# Reading a Positively Charged Patch on Guanylate Kinase

The target is guanylate kinase from Peptoniphilaceae, an enzyme that passes a phosphate from ATP to GMP. The patch of interest is crowded with positive charge: Arg21, Lys22, Arg23, Arg126, Lys159 and Lys163 all lie in or around it. Between them are greasy spots, such as Ile19, Ala129 and Val161, and small polar residues, such as Ser160 and Ser162. A binder has to answer the charge, cover the greasy spots and satisfy the polar groups, all at once.

The binder is a 63-residue miniprotein with a short loop at its start, followed by helices. Each mutant below is compared with the best design so far. All structures, and every gain, loss or tie, are computer predictions, not laboratory measurements.

Target sequence: MIYLIVGSSGSGKTTQANILRKRDNFFRIITYTTRAPRKGEINEVDYFFVNRETFLKLKREDFFLEVTEYSNNYYGTPKLEIEKYINSDKNAVLVVDLNGVKKIKEKFKNSICIYLKLDQATLVERMNARGDSTKKIEDRLKAAQDFTPYANYILDASKSVSKISREISEIVDITQK

Starting binder sequence: PKFKSKEHEKEYYELLIEGAIREMKEVIDKVLRKGKITEKDLKELNELQEEFNEAVRRWKKAQ

Co-folded model of the target and the binder:
């Protein structure tokens, strides 16, 4: 089964994906990136670290199912890696943005999208508490992505890490068979 | 849940422990900014402490 964890920045989606990948029969889909590896990161384990020229060549060859740009670096999910898990009894987890979930749901309708949703009031409160400017908050609200049309499950991301992890585990237990 | 190894099981519960610690810090920081603690804050801290304690218990069993 393919599991997609989606939500805004600060929803805890990366934390929950990292918790899930520790389980038996759960695997990380390894993405490609143009950024340099950080200390402790291992090529072909954490990412496929490639230069910008190589990434763009792969993109032109339709190698990626989806491509995202972040902090002047590209990220891409390999089509064949996702297909490896579609016809298997293994589970794979990935964190994607709106473009990624749209592409994956179009091609793999049996994929399970879990939306970690923060309401706008909670998001604004958290951004204010960390010192974000009014303009940065307004820009974030205007750029807000609505994952609702693609979500199989919508969870309250204001709950604790442990409560959300338990809810995700229950979803996995009923959907992986 | 089932785990790939005892090491993965320990890491799983370490992530839950770290989450609880971070969340408790957020409540504490809010209390300090307000200059007072409410019953709602105390209830939230108590629930997080229970989650922390359970995660630590599970982590110890994964040894």
């Amino acid at each position: 089964m393919i599991y997609l964890i989606v939500g805004s920045s600060g929803s805890g989606k990366t934390t929950q994906a990292n918790i899930l990948r520790k389980r038996d029969n759960f695997f990380r889909i390894i993405t490609y990136t143009t950024r340099a590896p950080r200390k402790g990161e291992i090529n072909e384990v954490d990412y496929f670290f490639v230069n910008r020229e190589t990434f763009l060549k792969l993109k032109r060859e339709d190698f990626f199912l989806e491509v995202t740009e972040y902090s002047n670096n590209y990220y891409g999910t390999p089509k064949l890696e996702i297909e490896k898990y579609i016809n298997s009894d293994k589970n794979a987890v990935l964190v994607v943005d709106l473009n990624g979930v749209k592409k994956i749901k179009e091609k793999f309708k049996n994929s399970i999208c879990i939306y970690l949703k923060l309401d706008q009031a909670t998001l604004v409160e958290r951004m204010n508490a960390r010192g974000d400017s009014t303009k940065k908050i307004e820009d974030r609200l205007k750029a807000a992505q609505d994952f609702t049309p693609y979500a199989n499950y919508i969870l309250d991301a204001s709950k604790s890490v442990s409560k959300i992890s338990r809810e995700i585990s229950e979803i996995v237990d009923i959907t992986q068979k | 849940p089932k785990f790939k190894s005892k090491e993965h099981e320990k890491e799983y519960y370490e992530l839950l422990i770290e989450g609880a610690i971070r969340e408790m810090k957020e409540v504490i920081d809010k209390v300090l900014r307000k200059g007072k603690i409410t019953e709602k804050d105390l209830k939230e801290l108590n629930e997080l402490q229970e989650e922390f304690n359970e995660a630590v218990r599970r982590w110890k069993k994964a040894q």

## 1. Proline 1 to lysine, tyrosine 12 to phenylalanine

In the starting design, the binder's Pro1 sits in the opening loop and packs against the target's Arg23. Tyr12, on the first helix, lies over target residues Ile19 and Lys22. The first mutation adds a positive charge; the second keeps the aromatic ring but removes its hydroxyl.

The mutant is far inferior by the score, so the starting design stays. Neither new side chain is placed reliably, so there are no new contacts to read. Lysine 1 may be repelled by Arg23, but the pair cannot be separated here.

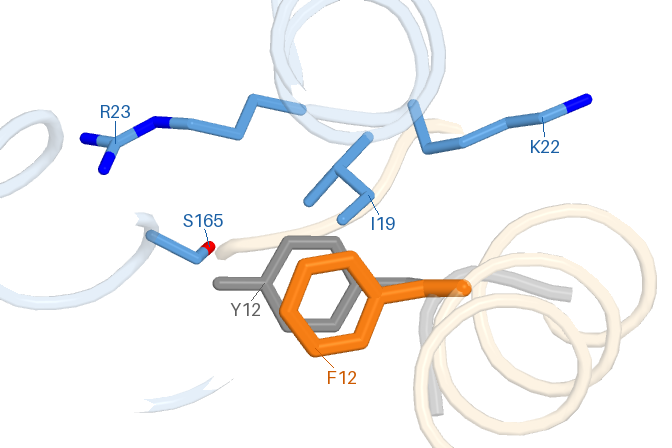
The binder's tyrosine 12 to phenylalanine mutation, old side chain gray and new one orange, with target residues Ile19, Lys22, Arg23 and Ser165 in blue. These views use one predicted model apiece and draw its polar contacts as dashes; the discussion ignores those that don't recur across predictions.

## 2. Glutamate 11 to proline, tyrosine 12 to phenylalanine

Glu11, on the first helix, packs against the target's Lys22 and forms a salt bridge with it. Its neighbor Tyr12 again covers Ile19 and Lys22.

Predicted binding is much weaker, and the mutant is set aside. The model gives no dependable position for either new residue. Proline disrupts helices and carries no charge to pair with Lys22, which probably hurts, though the change at 12 may contribute too.

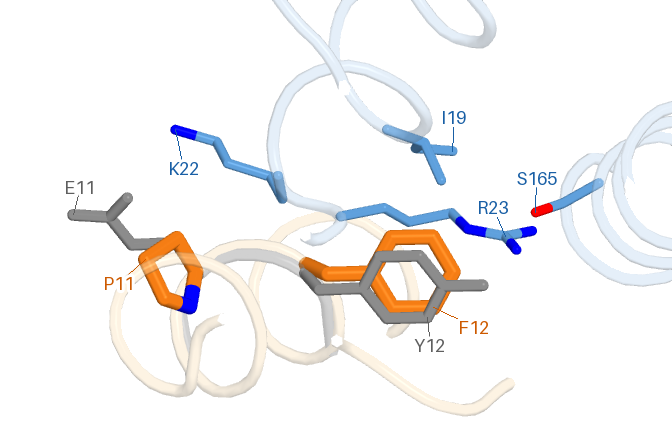
The binder's glutamate 11 to proline and tyrosine 12 to phenylalanine mutations, laid onto the earlier design's pose, with target residues Ile19, Lys22, Arg23 and Ser165.

## 3. Tyrosine 12 to phenylalanine

Here the mutation at 12 stands alone. Tyr12 packs on the target's Ile19 and Lys22, and the only thing removed is the hydroxyl.

This single mutation is computed to be highly unfavorable, and the starting design remains the best so far. Phenylalanine's placement is uncertain. The loss suggests the polar hydroxyl matters, but the starting contacts show only packing, so they don't explain how.

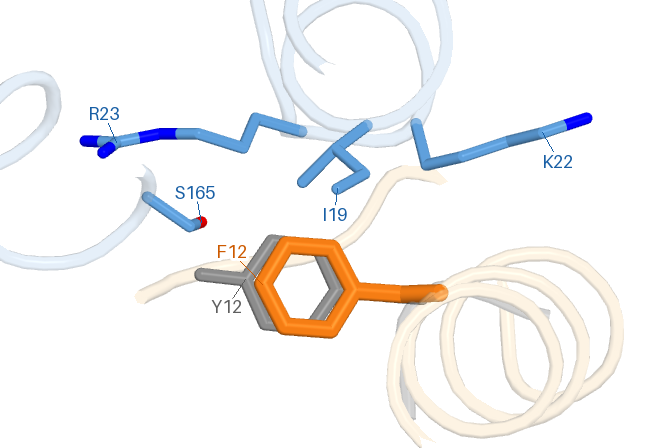
The binder's tyrosine 12 to phenylalanine mutation on its own, with target residues Ile19, Lys22, Arg23 and Ser165.

## 4. Phenylalanine 3 to methionine, glutamate 23 to phenylalanine, glutamate 51 to glycine

Phe3, in the loop, only grazes the target's Lys22, Arg23 and Asp24. Glu23, on the first helix, packs on Ser160 and Val161 and hydrogen-bonds to the backbone of Val161. Glu51, on the second helix, hydrogen-bonds to Ser160 and packs on Ser162.

The triple mutant is inferior by a wide margin and is not kept. None of its new side chains has a trustworthy position. Two polar side chains that made hydrogen bonds are gone, a plausible cause, but no one mutation can be singled out.

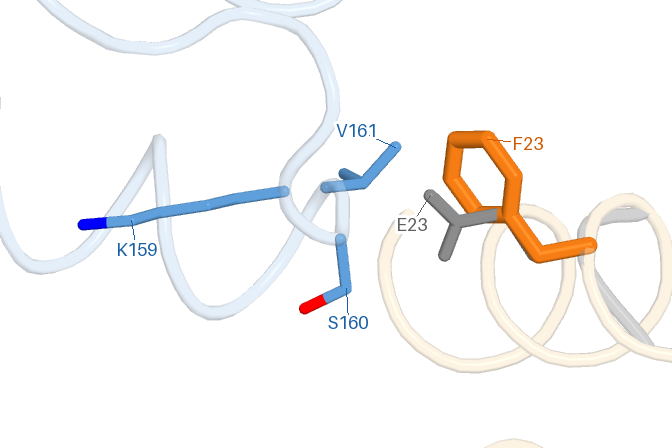
The binder's glutamate 23 to phenylalanine mutation, laid onto the earlier design's pose, with target residues Lys159, Ser160 and Val161.

## 5. Glycine 19 to leucine

Gly19 is on the first helix, where it just brushes the target's Val161. Leucine adds a bulky, greasy side chain.

Predicted binding is far weaker, so glycine stays. Leucine's pose can't be trusted. The likeliest reason is size: there may be too little room for a larger side chain so close to the target.

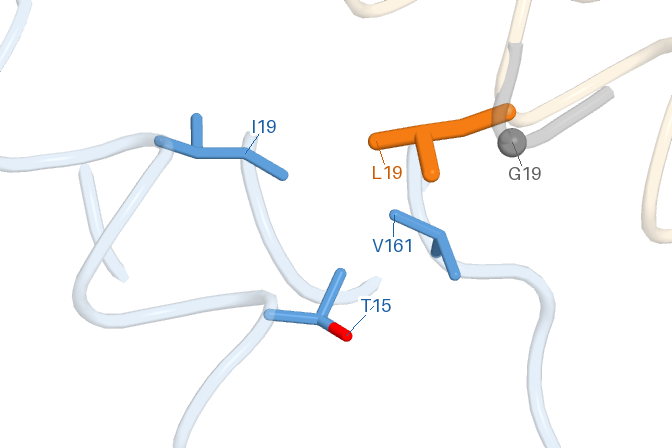
The binder's glycine 19 to leucine mutation, with target residues Thr15, Ile19 and Val161.

## 6. Leucine 48 to glutamate, glutamate 51 to glutamine

Both residues are on the second helix. Leu48 lightly meets the target's Ser160, while Glu51 hydrogen-bonds to Ser160 and packs on Ser162. One mutation adds a negative charge and the other removes one.

The score puts this mutant far behind, and the starting design holds. Neither replacement settles into a clear position. Swapping a greasy leucine for a charged residue may be costly, but the loss could equally come from position 51.

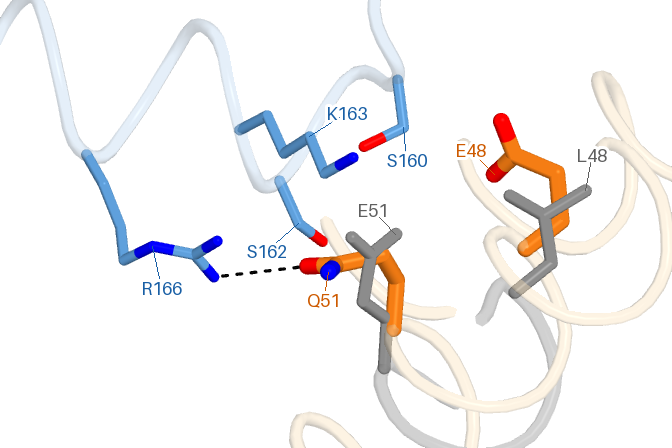
The binder's leucine 48 to glutamate and glutamate 51 to glutamine mutations, with target residues Ser160, Ser162, Lys163 and Arg166.

## 7. Leucine 15 to serine

Leu15, on the first helix, packs on the target's Asn18, Ile19 and Lys22. Serine is much smaller and polar.

This mutation is computed to be strongly unfavorable and is dropped. Serine has no well-defined pose. It probably offers too little greasy surface to cover Ile19.

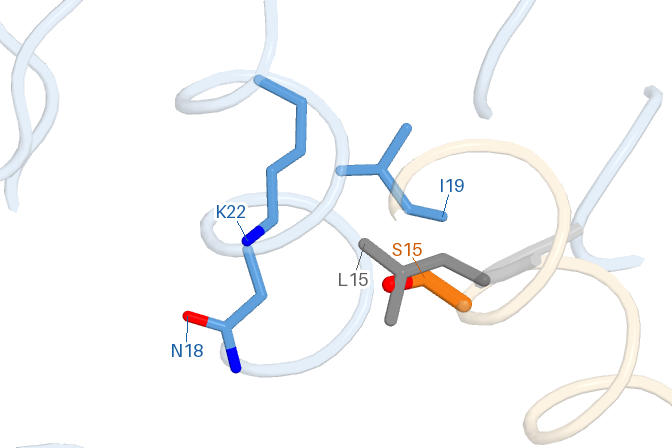
The binder's leucine 15 to serine mutation, with target residues Asn18, Ile19 and Lys22.

## 8. Leucine 15 to methionine

The same leucine, packed on Asn18, Ile19 and Lys22, now becomes methionine, which is also greasy but longer and unbranched.

The mutant is inferior by the score, plainly rather than drastically, and leucine is retained. Methionine still packs on the target's Asn18 and Ile19 but no longer on Lys22. The shape of the side chain, not only its greasiness, seems to count.

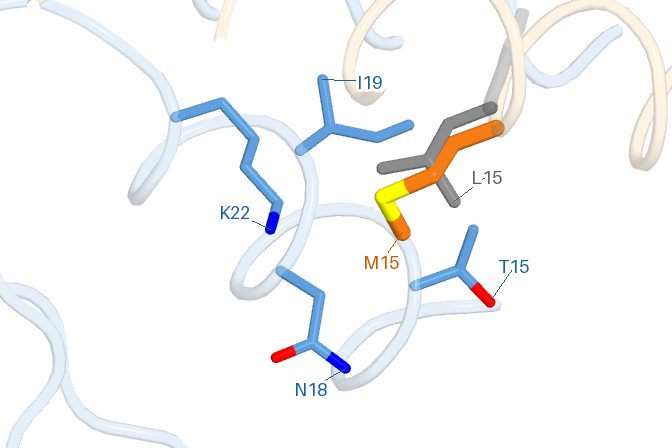
The binder's leucine 15 to methionine mutation, with target residues Thr15, Asn18, Ile19 and Lys22.

## 9. Phenylalanine 3 to valine

Phe3 makes only glancing contact with the target's Lys22, Arg23 and Asp24. Valine is smaller and has no aromatic ring.

Even so, predicted binding is much weaker, and phenylalanine stays. Valine's position is unresolved. The size or aromaticity of Phe3 probably matters more than its slight contacts suggest.

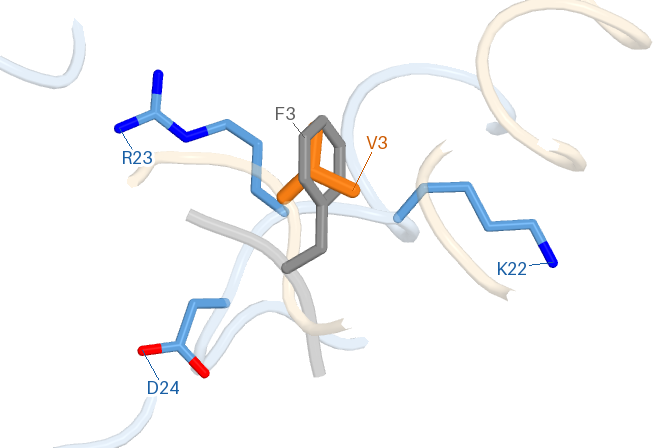
The binder's phenylalanine 3 to valine mutation, with target residues Lys22, Arg23 and Asp24.

## 10. Phenylalanine 3 to leucine, glutamate 51 to arginine

Phe3 again skims Lys22, Arg23 and Asp24, and Glu51 again hydrogen-bonds to Ser160 and packs on Ser162. Leucine removes the ring; arginine reverses the charge.

The pair is computed to be very unfavorable and goes no further. Neither new side chain can be located with confidence. Arginine brings positive charge toward a region that already holds Lys163, which may repel it, but the loss of the ring is an equally open explanation.

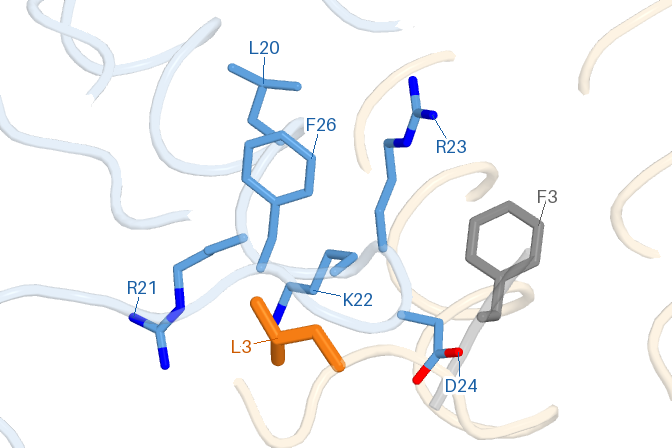
The binder's phenylalanine 3 to leucine mutation, laid onto the earlier design's pose, with target residues Leu20, Arg21, Lys22, Arg23, Asp24 and Phe26.

## 11. Glutamate 11 to tyrosine

Glu11 packs on the target's Lys22 and holds it in a salt bridge. Tyrosine trades the negative charge for a large aromatic ring.

The mutant is far inferior by the score, and glutamate is kept. Tyrosine's pose is unclear. Losing the charge that pairs with Lys22 is the simplest explanation.

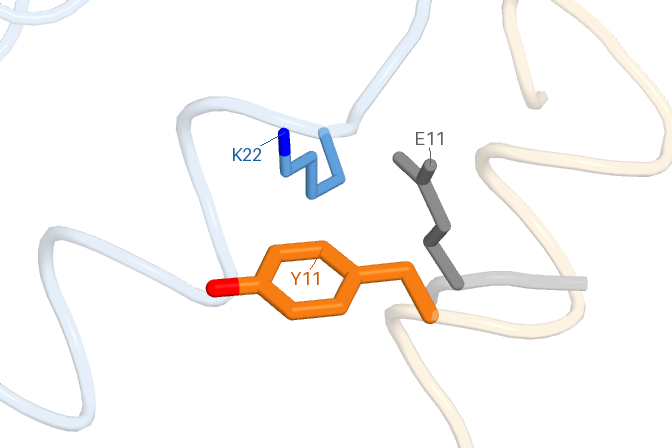
The binder's glutamate 11 to tyrosine mutation, with the target's Lys22.

## 12. Histidine 8 to asparagine

His8, near the beginning of the first helix, packs on the target's Lys22. Asparagine is smaller, polar and uncharged.

Predicted binding is stronger, and this mutant becomes the best design so far. Asparagine 8 now hardly meets Lys22, so the contacts don't explain the gain.

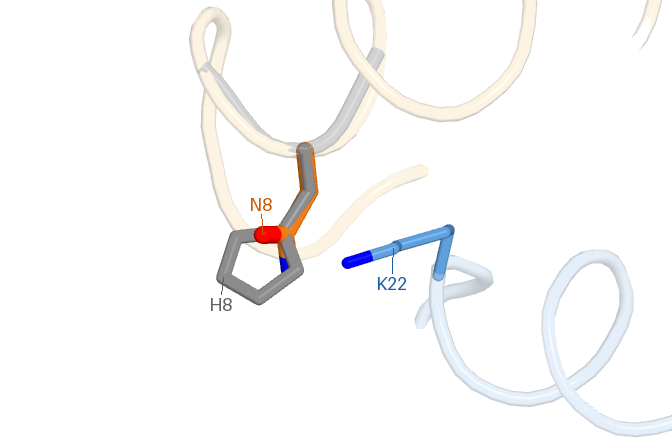
The binder's histidine 8 to asparagine mutation, with the target's Lys22.

## 13. Glutamate 23 to glutamine, leucine 42 to arginine, glutamate 44 to arginine

Glu23 packs on the target's Ser160 and Val161 and hydrogen-bonds to the backbone of Val161. Leu42 and Glu44, on the second helix, have no steady contact with the target.

The triple mutant is superior by the score and is carried forward. Gln23 hydrogen-bonds to the backbones of Lys159 and Val161 and packs on Ser160. Arg44 hydrogen-bonds to the backbone of Ser158, despite lying near the like-charged Arg126; Arg42 still touches nothing steadily. Elsewhere, the binder's Lys4 gains a hydrogen bond to the backbone of Arg21 and packs on Arg23, while Lys30 packs on Glu125. The added polar contacts may help, but the credit can't be divided.

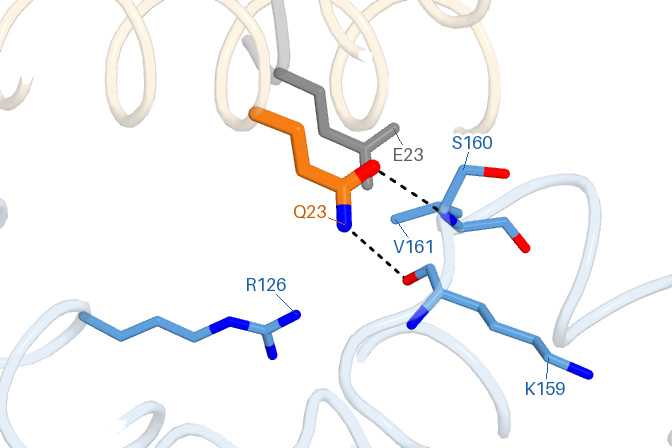
The binder's glutamate 23 to glutamine mutation, with target residues Arg126, Lys159, Ser160 and Val161.

## 14. Lysine 2 to tyrosine, phenylalanine 3 to tyrosine

Lys2, in the loop, forms a backbone-to-backbone hydrogen bond with the target's Asp24. Phe3 beside it lightly touches Lys22, Arg23 and Asp24. Both become tyrosine.

Predicted binding drops sharply, and the mutant is rejected. The new loop side chains are not reliably placed. The change at 2 gives up a positive charge near Asp24, which may matter, but the two mutations can't be told apart.

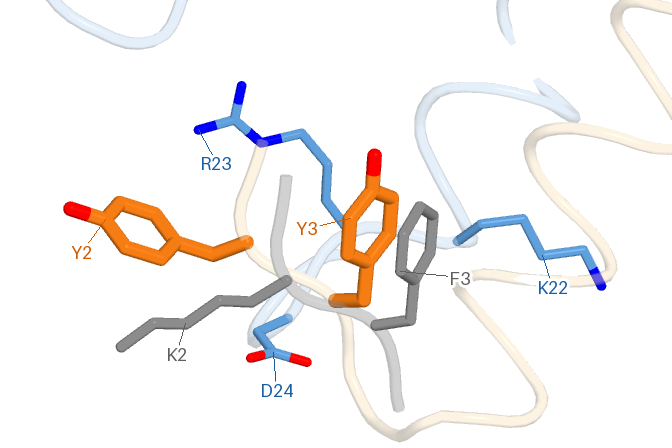
The binder's lysine 2 to tyrosine and phenylalanine 3 to tyrosine mutations, with target residues Lys22, Arg23 and Asp24.

## 15. Arginine 44 to lysine

Arg44 hydrogen-bonds to the backbone of the target's Ser158 and sits near Arg126. Lysine keeps the positive charge.

The score barely moves: the two are level, and arginine remains in the best design so far. Lysine 44 only lightly touches Ser158, Lys159 and Ser160. The binder's Glu47 now packs on Lys163, but Leu16 loses Ile19 and Lys30 loses Glu125. These small gains and losses may roughly cancel.

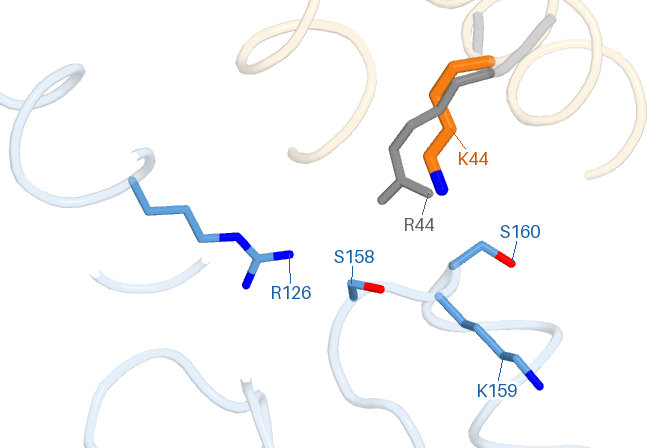
The binder's arginine 44 to lysine mutation, with target residues Arg126, Ser158, Lys159 and Ser160.

## 16. Lysine 4 to proline, glutamate 51 to aspartate

Lys4, in the loop, hydrogen-bonds to the backbones of the target's Arg21 and Phe26 and packs on Arg23. Glu51 hydrogen-bonds to Ser160 and packs on Ser162; aspartate is one carbon shorter with the same charge.

The double mutant is computed to be favorable and becomes the best design so far. Proline 4 packs on Arg23 and Asp24, and Asp51 keeps both of Glu51's contacts. The binder's Phe3 and Tyr12 now pack on Arg23, and Asn8 hydrogen-bonds to the backbone of Lys22, while Glu47 loses its salt bridge with Lys163. The firmer contacts around Arg23 may explain the gain, though the pair was not split.

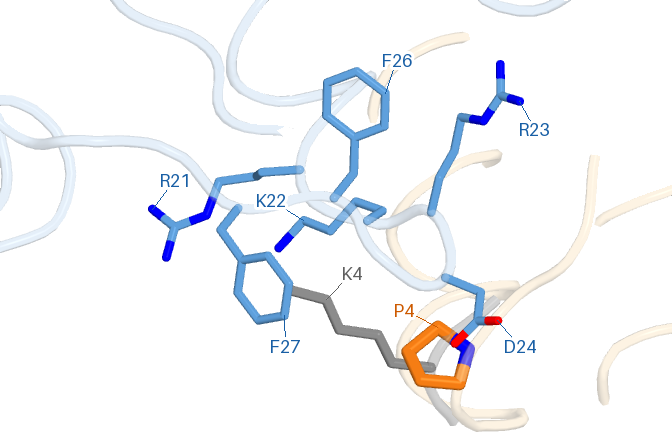
The binder's lysine 4 to proline mutation, with target residues Arg21, Lys22, Arg23, Asp24, Phe26 and Phe27.

## 17. Asparagine 8 to glutamate

Asn8 now hydrogen-bonds to the backbone of the target's Lys22. Glutamate brings a negative charge to the same spot.

The mutant is inferior by the score, so asparagine stays. Glutamate 8 does form a salt bridge with Lys22, but the backbone hydrogen bond is gone. The new charge pair apparently doesn't repay that loss, perhaps because Glu11 already serves Lys22.

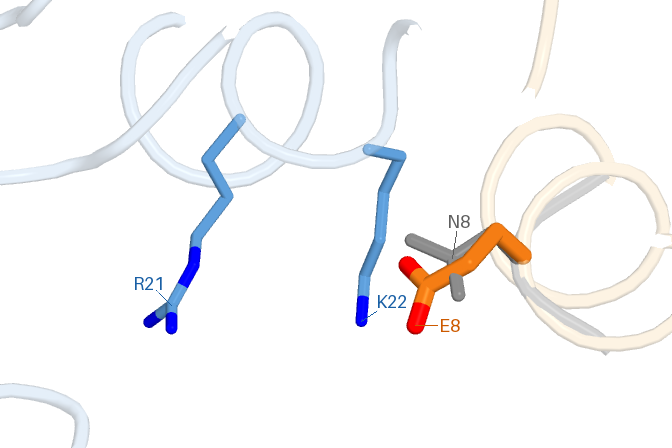
The binder's asparagine 8 to glutamate mutation, with target residues Arg21 and Lys22.

## 18. Proline 4 to asparagine, glutamate 11 to serine, glutamine 23 to leucine

Pro4 packs on the target's Arg23 and Asp24. Glu11 packs on Lys22 and pairs with its charge. Gln23 hydrogen-bonds to the backbones of Lys159 and Val161 and packs on Ser160.

Predicted binding is far weaker, and none of the three is adopted. Asparagine 4 scarcely reaches Asp24, Ser11 packs on Lys22 without a salt bridge, and Leu23 packs on Ser160 without hydrogen bonds. Phe3 and Tyr12 let go of Arg23, and Asn8 loses its hydrogen bond. Glu47 regains its salt bridge with Lys163, evidently not enough to compensate. The lost polar contacts probably share the blame.

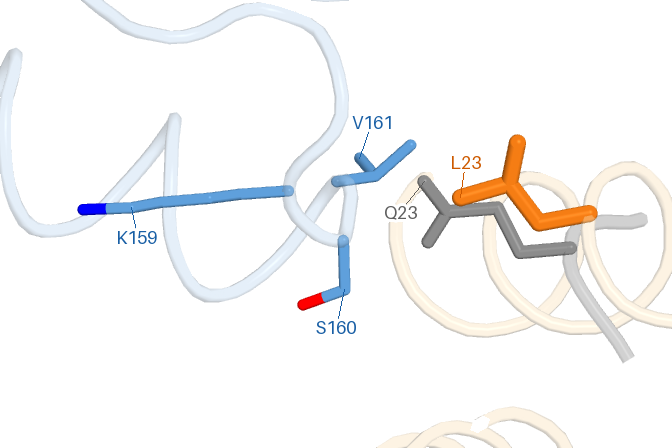
The binder's glutamine 23 to leucine mutation, with target residues Lys159, Ser160 and Val161.

## 19. Proline 4 to lysine, glutamate 11 to glutamine, aspartate 51 to glutamate

Pro4 lies against the target's Arg23 and Asp24, Glu11 pairs with Lys22, and Asp51 hydrogen-bonds to Ser160 and packs on Ser162.

This combination is computed to be unfavorable, though not drastically, and is not kept. Lysine 4 packs on Phe27 instead. Gln11 hydrogen-bonds to Lys22 and packs on it, but the salt bridge is lost. Glu51 makes the same contacts as Asp51. Phe3 and Tyr12 again lose Arg23, and Asn8 its hydrogen bond. The weaker hold on Lys22 and Arg23 is a likely cause, shared between positions 4 and 11.

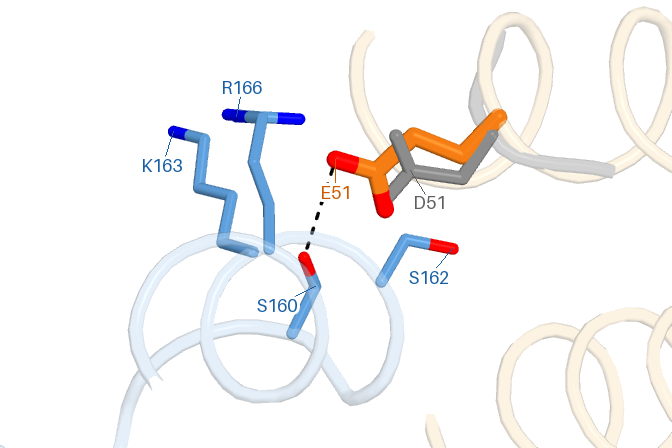
The binder's aspartate 51 to glutamate mutation, with target residues Ser160, Ser162, Lys163 and Arg166.

## The best design overall

The best design is the mutant from section 16. It differs from the start by histidine 8 to asparagine, glutamate 23 to glutamine, leucine 42 to arginine, glutamate 44 to arginine, lysine 4 to proline and glutamate 51 to aspartate. Its predicted binding is far stronger than the starting design's.

Best binder sequence: PKFPSKENEKEYYELLIEGAIRQMKEVIDKVLRKGKITEKDRKRLNELQEDFNEAVRRWKKAQ

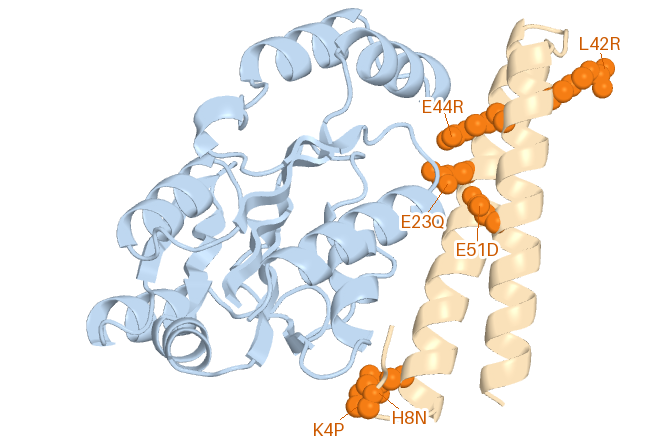
The whole final complex, target in pale blue and binder in pale orange, with the side chains that differ from the start shown as orange spheres.

## What this target wants from a binder

The predictions favor a greasy, well-shaped core on the first helix. Position 15 wants leucine over the target's Ile19 and Lys22; methionine is worse and serine much worse. Position 12 wants tyrosine, hydroxyl included. Position 19 wants glycine, since leucine is heavily penalized.

Around that core, charge and polarity should match the target. Position 11 favors glutamate facing Lys22: tyrosine fails alone, and proline, serine and glutamine all appear in losing combinations. Position 8 favors asparagine over both histidine and glutamate, so adding negative charge near a lysine is not automatically a gain. Position 23 seems to want a polar side chain that reaches the backbones of Lys159 and Val161. Glutamine arrived in a winning group, while phenylalanine and leucine appeared in losing ones.

In the loop, phenylalanine at 3 is the safest choice. Valine fails alone, and the other replacements fail in company. Proline at 4 looks helpful beside Arg23 and Asp24, but it was never tested by itself. On the second helix, a short acidic residue at 51 suits Ser160 and Ser162, with aspartate and glutamate making the same contacts. At 44, arginine and lysine score alike.

What to avoid, then, is bulk at position 19, lost greasy cover over Ile19, and lost negative charge opposite Lys22. These are patterns in predictions, and whether any of these designs truly binds remains unknown.